A lone tryptophan, set on a helix among hydrophobic residues and near aspartate-bearing loops, marked the binding site on the target, an acidic phospholipase A2 homolog from Bungarus fasciatus. The binder was a 123-residue nanobody. Every structure and binding effect described here was computed, and none was measured.

Target sequence: NMVQFKSMVQCTSTRPWLDYVDYGCNCDIGGTGTPLDELDRCCQTHANCYTEARKFPECAPYYKTYSYTCSGGTITCNADNDECAASVCNCDRTAALCFAGAPYNQNNFDVDLETRCQ

Starting nanobody: QLQLVESGGGLVQAGGSLRLSCTASGFTLSMGWFRQGPGKEREFVASIRLSTGSTYYADSVKGRFTISRDNAKNTLYLQMNSLKSEDTAVYYCAASVTARRGVTTDESGYDYWGKGTRVTVSS

This is the structural model for those sequences.
């Protein structure tokens, strides 16, 4: 769920979680458009991953609780997850690691969606 | 499940001040205050987008009320100054975990609601 994703990002990144929630064209709910940079591409991939996860019955990525651990920047999605939970956990893990490796461009935070996102 | 708990309501004389608090039990993107006076529909008071700090106020409270957030305490505040009898209402804390960027004044943009705290402004 989104609380777990926030915790996962905070485990792997030194930046505050809120720096990632209104970034580029794709780092928000319902975000679309050509990614502005590498971090924005991480978010696009994450959104597409959630779209695939929603194909499982009653799978709601924002709300589905999964089982995971994060220690020393290492994220493990635990084996006791059902198909939906495993899918969502892997989406979130991939995104958290992607965020940690991507440069952060302050100029891409809170951009005007109408003029900057196609 | 996200829980929102308001506090700080009470009886205050016109012209006085009061500060409301709302503690959230988890993740939020936008938070706001709504109020419902006797016999009226619930109306927007103020909102804040947590990532940007952007705020918006209803015209009836602009200049008198200030919304703010302590992210470390996961607590939303509403400072109410120069209170009037028409500010008498039950005040509700609201939160969104799915709203797109910006701030919203519409009830439909908020997923979670507190039980409310009563403010009575006497003459």
């Amino acid at each position: 769920n989104m609380v777990q994703f926030k915790s996962m990002v905070q485990c792997t990144s030194t930046r505050p979680w809120l720096d990632y929630v209104d970034y580029g064209c794709n780092c928000d709910i319902g975000g679309t458009g050509t990614p502005l940079d590498e971090l924005d591409r991480c978010c696009q991939t994450h959104a597409n991953c959630y779209t695939e996860a929603r194909k499982f019955p009653e799978c709601a990525p924002y709300y589905k609780t999964y089982s995971y651990t994060c220690s020393g920047g290492t994220i493990t999605c635990n084996a006791d997850n059902d198909e939906c939970a495993a899918s969502v956990c892997n989406c979130d893990r991939t995104a958290a690691l992607c965020f940690a490796g991507a440069p952060y461009n302050q100029n891409n935070f809170d951009v005007d969606l109408e003029t900057r996102c196609q | 499940q996200l829980q929102l708990v308001e506090s700080g309501g009470g009886l205050v004389q016109a012209g006085g001040s009061l500060r409301l608090s709302c503690t959230a039990s988890g993740f939020t993107l936008s938070m706001g205050w709504f109020r419902q006076g006797p016999g009226k529909e619930r109306e927007f008071v103020a909102s804040i987008r947590l990532s940007t700090g952007s705020t918006y106020y209803a015209d009836s409270v602009k200049g008198r009320f200030t919304i703010s957030r302590d992210n470390a305490k996961n607590t939303l505040y509403l400072q109410m100054n120069s209170l009037k009898s028409e500010d008498t209402a039950v005040y509700y804390c609201a939160a969104s975990v799915t709203a797109r960027r910006g701030v919203t004044t519409d009830e439909s943009g908020y997923d979670y609601w507190g039980k409310g705290t009563r403010v009575t402004v006497s003459s």

Numbering ran sequentially along each chain, with no antibody scheme applied. Each round mutated the working design, meaning the best one found up to that point.

Round 1. Introduced into the starting nanobody, S54K+T98L+A99P was a predicted improvement for binding. Binder Ser54 had lacked a stable partner, whereas lysine formed a salt bridge with target Asp110. Leu98 kept the threonine's contact with target Tyr62 and also reached Met2 and Ile29, a hydrophobic patch suited to leucine. Ala99 had only grazed target Ile29, but proline lay against Met2, Asp28 and Ile29, with a backbone-to-backbone hydrogen bond to Ile29. Binder Phe27 and Leu50 gave up some packing. Any of the mutations could have supplied the gain, and all three were carried forward.

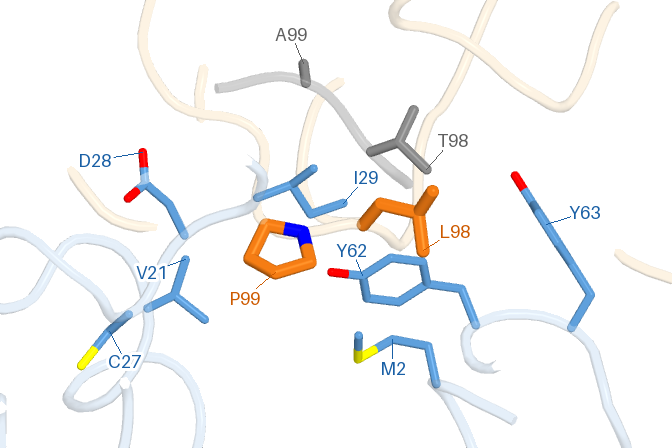
T98L+A99P near target Met2, Asp28, Ile29 and Tyr62, with old side chains in gray, new ones in orange and target residues in blue. Here and below, any dashes link polar atoms that lie close in one sampled model; the discussion ignores those that don't recur across predictions.

Round 2. S51V was expected to leave the complex about as stable as before. Binder Ser51 had touched target Leu18 and Val21 and hydrogen-bonded to Asp22. Valine, lacking a hydroxyl, rested against Val21, Asp22 and Phe109, while binder Arg101 lost its salt bridge to target Asp22. New packing may have offset the lost polar contacts. Serine stayed.

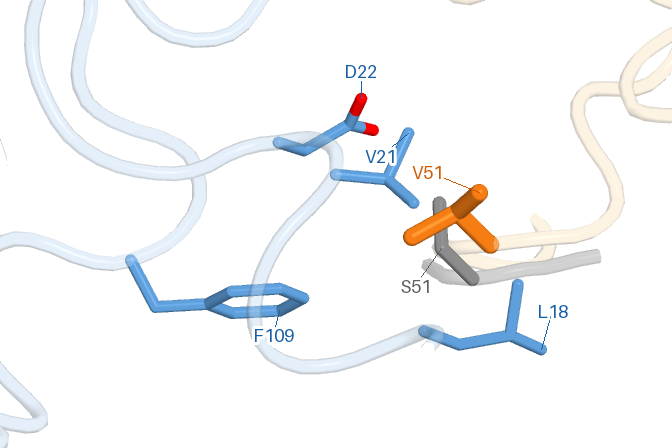
S51V among target Leu18, Val21, Asp22 and Phe109.

Round 3. P99L yielded a binder predicted to grip the target less firmly than the working design did. Leucine kept the proline's neighbours and extended to target Trp17 and Val21, but the backbone hydrogen bond to target Ile29 disappeared. The compact, rigid proline probably seated this loop in a way that extra hydrophobic reach could not replace, and it was retained.

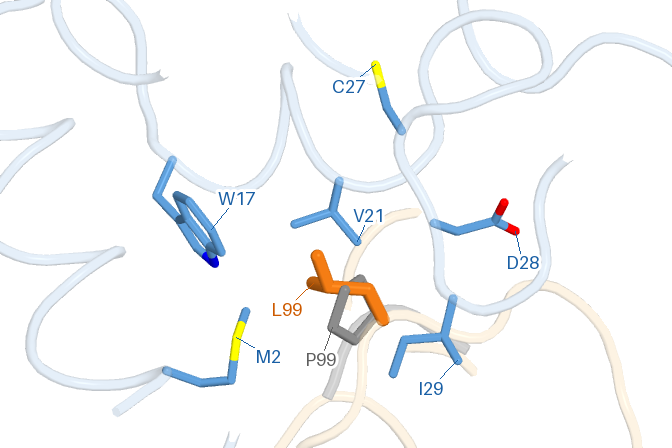
P99L with target Met2, Trp17, Val21, Asp28 and Ile29.

Round 4. In this binder, K54Y did not appreciably alter computed binding. The lysine's salt bridge to target Asp110 became a hydrogen bond from tyrosine, and binder Thr52 lost contact with that aspartate. A neutral donor apparently served about as well as a positive charge. The working design kept lysine.

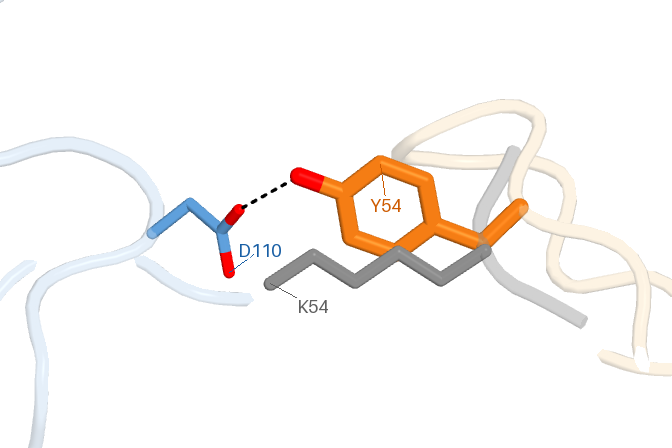
K54Y beside target Asp110.

Round 5. With V97N+R100L+Y110F, the binder was predicted to grip the target about the same. Binder position 97 only brushed target Met2 as valine, and Met2 and Val3 as asparagine. Leu100 leaned on target Ile29 as arginine had, and neither aromatic residue at binder position 110 held a lasting contact. Elsewhere, binder Leu98 gained target Tyr63, while Arg101 lost its salt bridge to target Asp22. The set was not adopted.

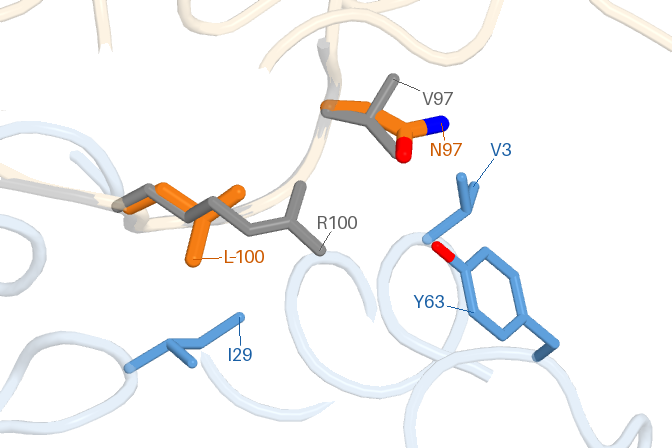
V97N and R100L near target Val3, Ile29 and Tyr63.

Round 6. Against the working design, the S51I+R100I+R101H variant lost heavily on predicted affinity. It could not be placed reliably on the target, so its new contacts were unknown. Binder Ser51 had hydrogen-bonded to target Asp22, Arg100 had touched target Ile29, and Arg101 had formed salt bridges with target Asp22 and Asp28. Removing a hydroxyl and two positive charges beside an acidic loop was a plausible cause, though no single mutation could be blamed. The variant was dropped.

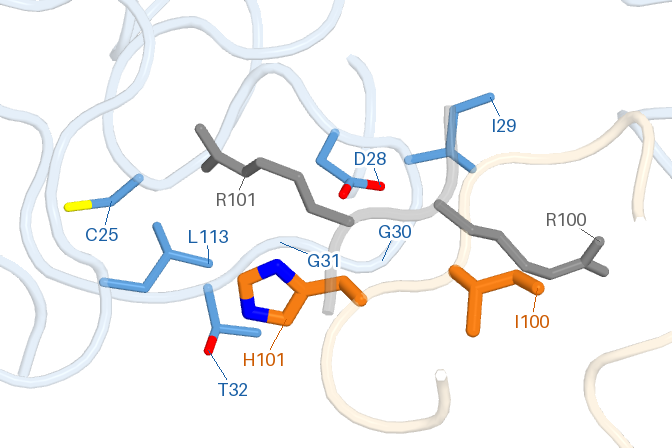
R100I and R101H with target Asp28, Ile29, Gly30, Gly31 and Leu113.

Round 7. Introduced together, T52K+P99K+R101Y was a large setback for predicted binding, again leaving the binding mode uncertain. Binder Thr52 had sat against target Phe109 and Asp110, Pro99 against target Met2 and Ile29, and Arg101 against target Asp22 and Asp28. Net positive charge rose, which suggested that charge alone was not enough on this acidic target. A lysine in the largely hydrophobic surroundings of position 99 may have been costly. None was kept.

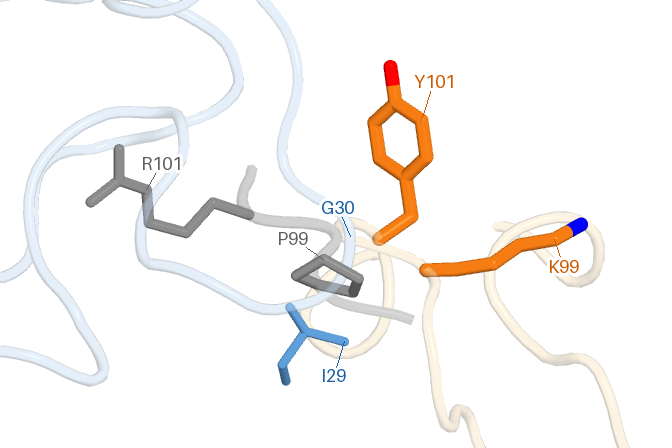
P99K and R101Y near target Ile29 and Gly30, with the old binder superimposed on the new pose.

Round 8. S51F+V97W+D111I was expected to weaken the complex severely, and no dependable arrangement emerged. In the binder, large rings replaced Ser51, which had nestled by target Leu18, Val21 and Asp22, and Val97, which had skimmed target Met2. Isoleucine could not reproduce binder Asp111's hydrogen bond to target Tyr63. Crowding was a possible explanation, but the effects could not be separated. The set was discarded.

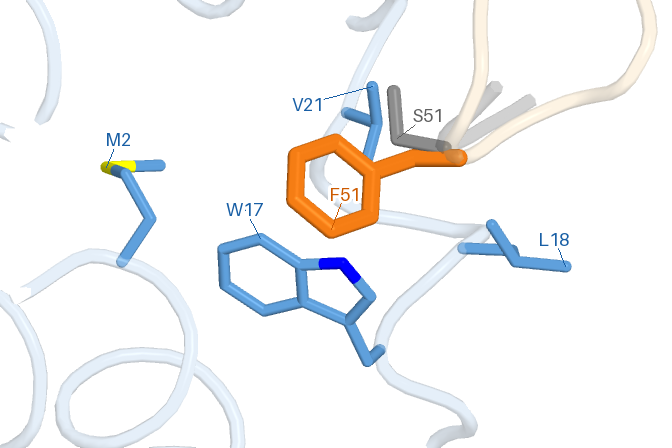
S51F near target Met2, Trp17, Leu18 and Val21, with the old binder overlaid on the new pose.

Round 9. S51K+P99M yielded a binder modelled as gripping far less firmly than the working design, with a placement too uncertain to read. Long, flexible side chains replaced the binder's serine at target Asp22 and its proline at target Ile29. One or both sites probably needed something compact, consistent with valine being tolerated at 51 and leucine penalized at 99. The working design stood.

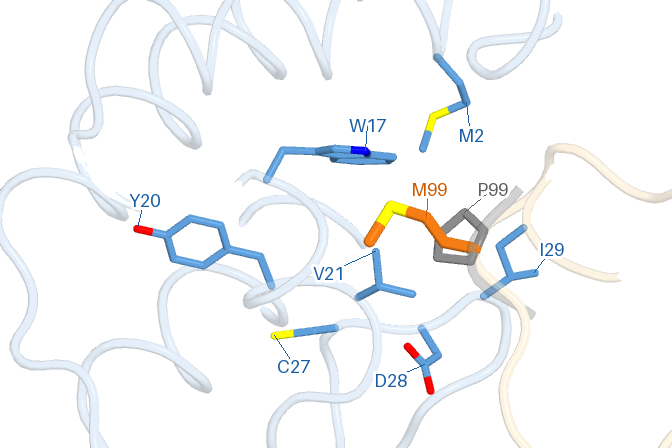
P99M among target Met2, Trp17, Tyr20, Val21 and Ile29.

Round 10. In this binder, S30D+G109Q left predicted binding essentially unaltered. Neither position engaged the target steadily before or after. Binder Leu29 picked up target Trp17 and Leu18, while binder Arg101 let go of target Asp22, shifts that may have cancelled. Neither mutation was retained.

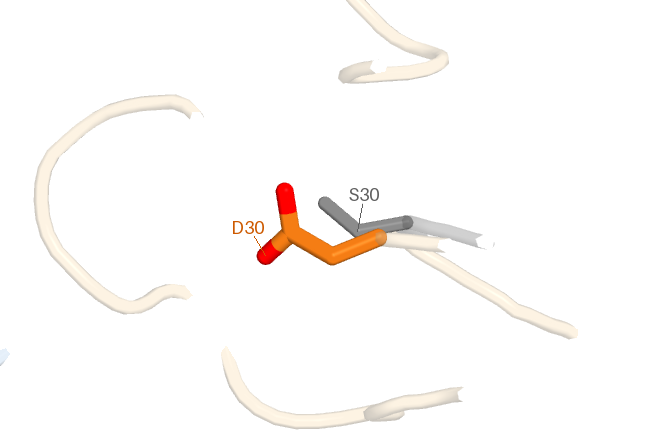
S30D on the binder, with no target residue near enough to be drawn.

Round 11. With L29I+T104V, the binder was predicted to grip the target better. Binder Ile29 met target Val21 just as leucine had, and position 104 made no consistent contact in either form. Binder Thr52 gained packing with target Asp22, and Leu98 with target Tyr63. Meanwhile binder Arg100 eased away from target Ile29, and Arg101 lost part of its contact with target Asp22. These mixed changes did not clearly explain the gain. Both mutations entered the working design.

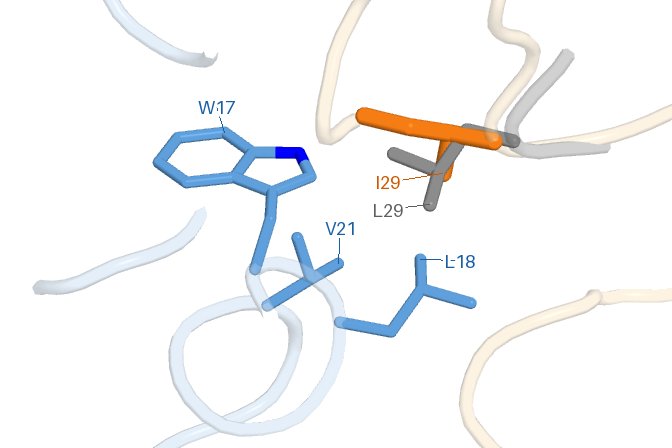
L29I beside target Trp17, Leu18 and Val21.

Round 12. Against the updated working design, the R100L variant won on predicted affinity and was kept. Binder Arg100 had by now only glancing contact with target Ile29 and Tyr63, whereas leucine settled onto that isoleucine. A hydrophobic side chain plausibly suited this neighbour better than a loosely held charge. The same mutation had been part of a tie in round 5, where its companions, or an arginine that was still well packed, may have masked any benefit.

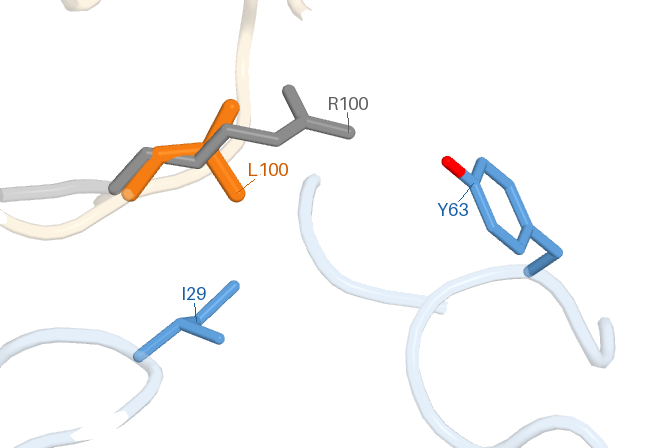
R100L with target Ile29 and Tyr63.

Round 13. Introduced into this binder, P99F was a major setback for computed binding. Phenylalanine added target Trp17, Val21 and Asp28 to the proline's contacts and even preserved the backbone hydrogen bond to target Ile29. However, binder Phe27 lost target Leu18, Thr52 lost target Asp22, and Leu98 lost target Met2. The hydrogen bond alone was evidently insufficient. As with leucine, added bulk or lost rigidity probably disturbed the fit, and proline remained.

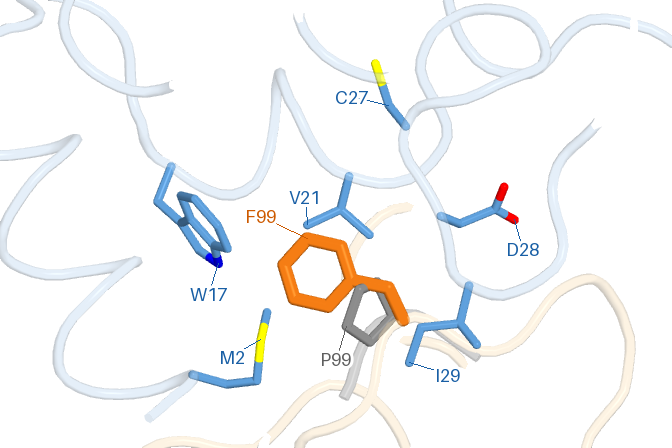
P99F among target Met2, Trp17, Val21, Asp28 and Ile29.

Round 14. In this binder, V103P+Y110F+D111G slightly boosted predicted binding. Binder positions 103 and 110 had no persistent target contact either way, and Gly111 gave up the aspartate's hydrogen bond and packing with target Tyr63, which Leu98 also left. Binder Arg49 took over the salt bridge to target Asp28 from Arg101, and Pro99 gained target Val21. The mutated residues' own contacts did not account for the small gain, which may have come from loop shape. All three were kept.

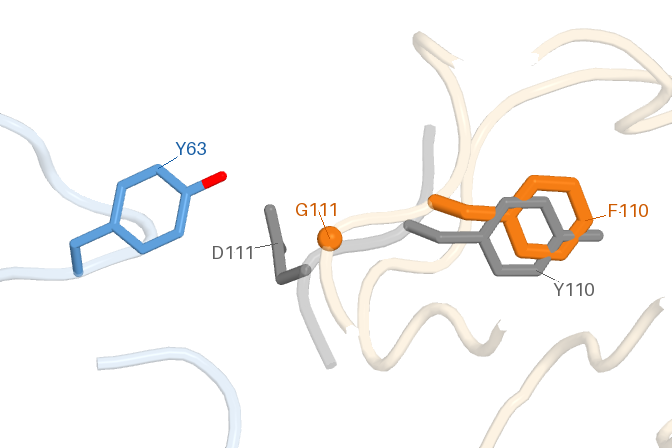
Y110F and D111G, shown with target Tyr63.

That variant was the best overall. It carried L29I+S54K+T98L+A99P+R100L+V103P+T104V+Y110F+D111G and was predicted to bind far better than the starting nanobody, with moderate confidence in its modelled interface.

Final nanobody: QLQLVESGGGLVQAGGSLRLSCTASGFTISMGWFRQGPGKEREFVASIRLSTGKTYYADSVKGRFTISRDNAKNTLYLQMNSLKSEDTAVYYCAASVLPLRGPVTDESGFGYWGKGTRVTVSS

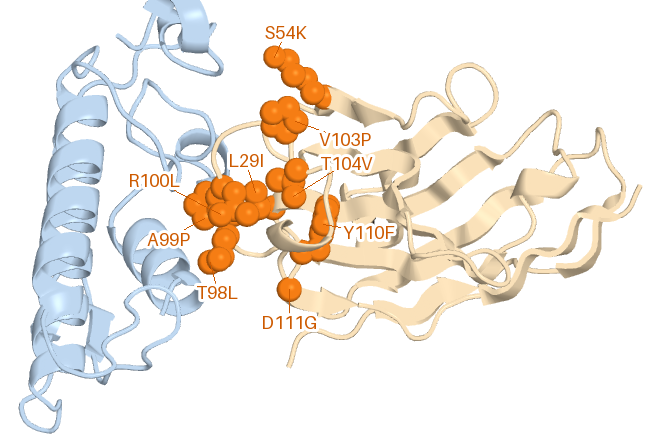
The whole final complex, with the target in pale blue, the binder in pale orange and side chains that differ from the start as orange spheres.

For this target, the predictions favored a hydrophobic Leu98-Pro99-Leu100 stretch on the binder, covering target Met2, Ile29 and Tyr62 and hydrogen-bonding to the Ile29 backbone. Proline outperformed both larger residues tested alone at 99. Binder Phe27 and Ile29 extended the hydrophobic cover over target Trp17, Leu18 and Val21.

Around that patch, the favored designs met the target's aspartates with well-placed donors or positive charges: binder Arg49 at Asp22 and Asp28, Ser51 at Asp22, and Lys54 at Asp110, with Thr52 packed alongside. Valine was tolerated at 51 and tyrosine at 54. Binder Arg101 ended up against target Gly30, Gly31 and Leu113 and seemed worth keeping, although its salt bridges appeared dispensable and it was only ever replaced in combination. The predictions argued against bulky residues at 99, even when they touched more of the target, and less certainly against large side chains at 51.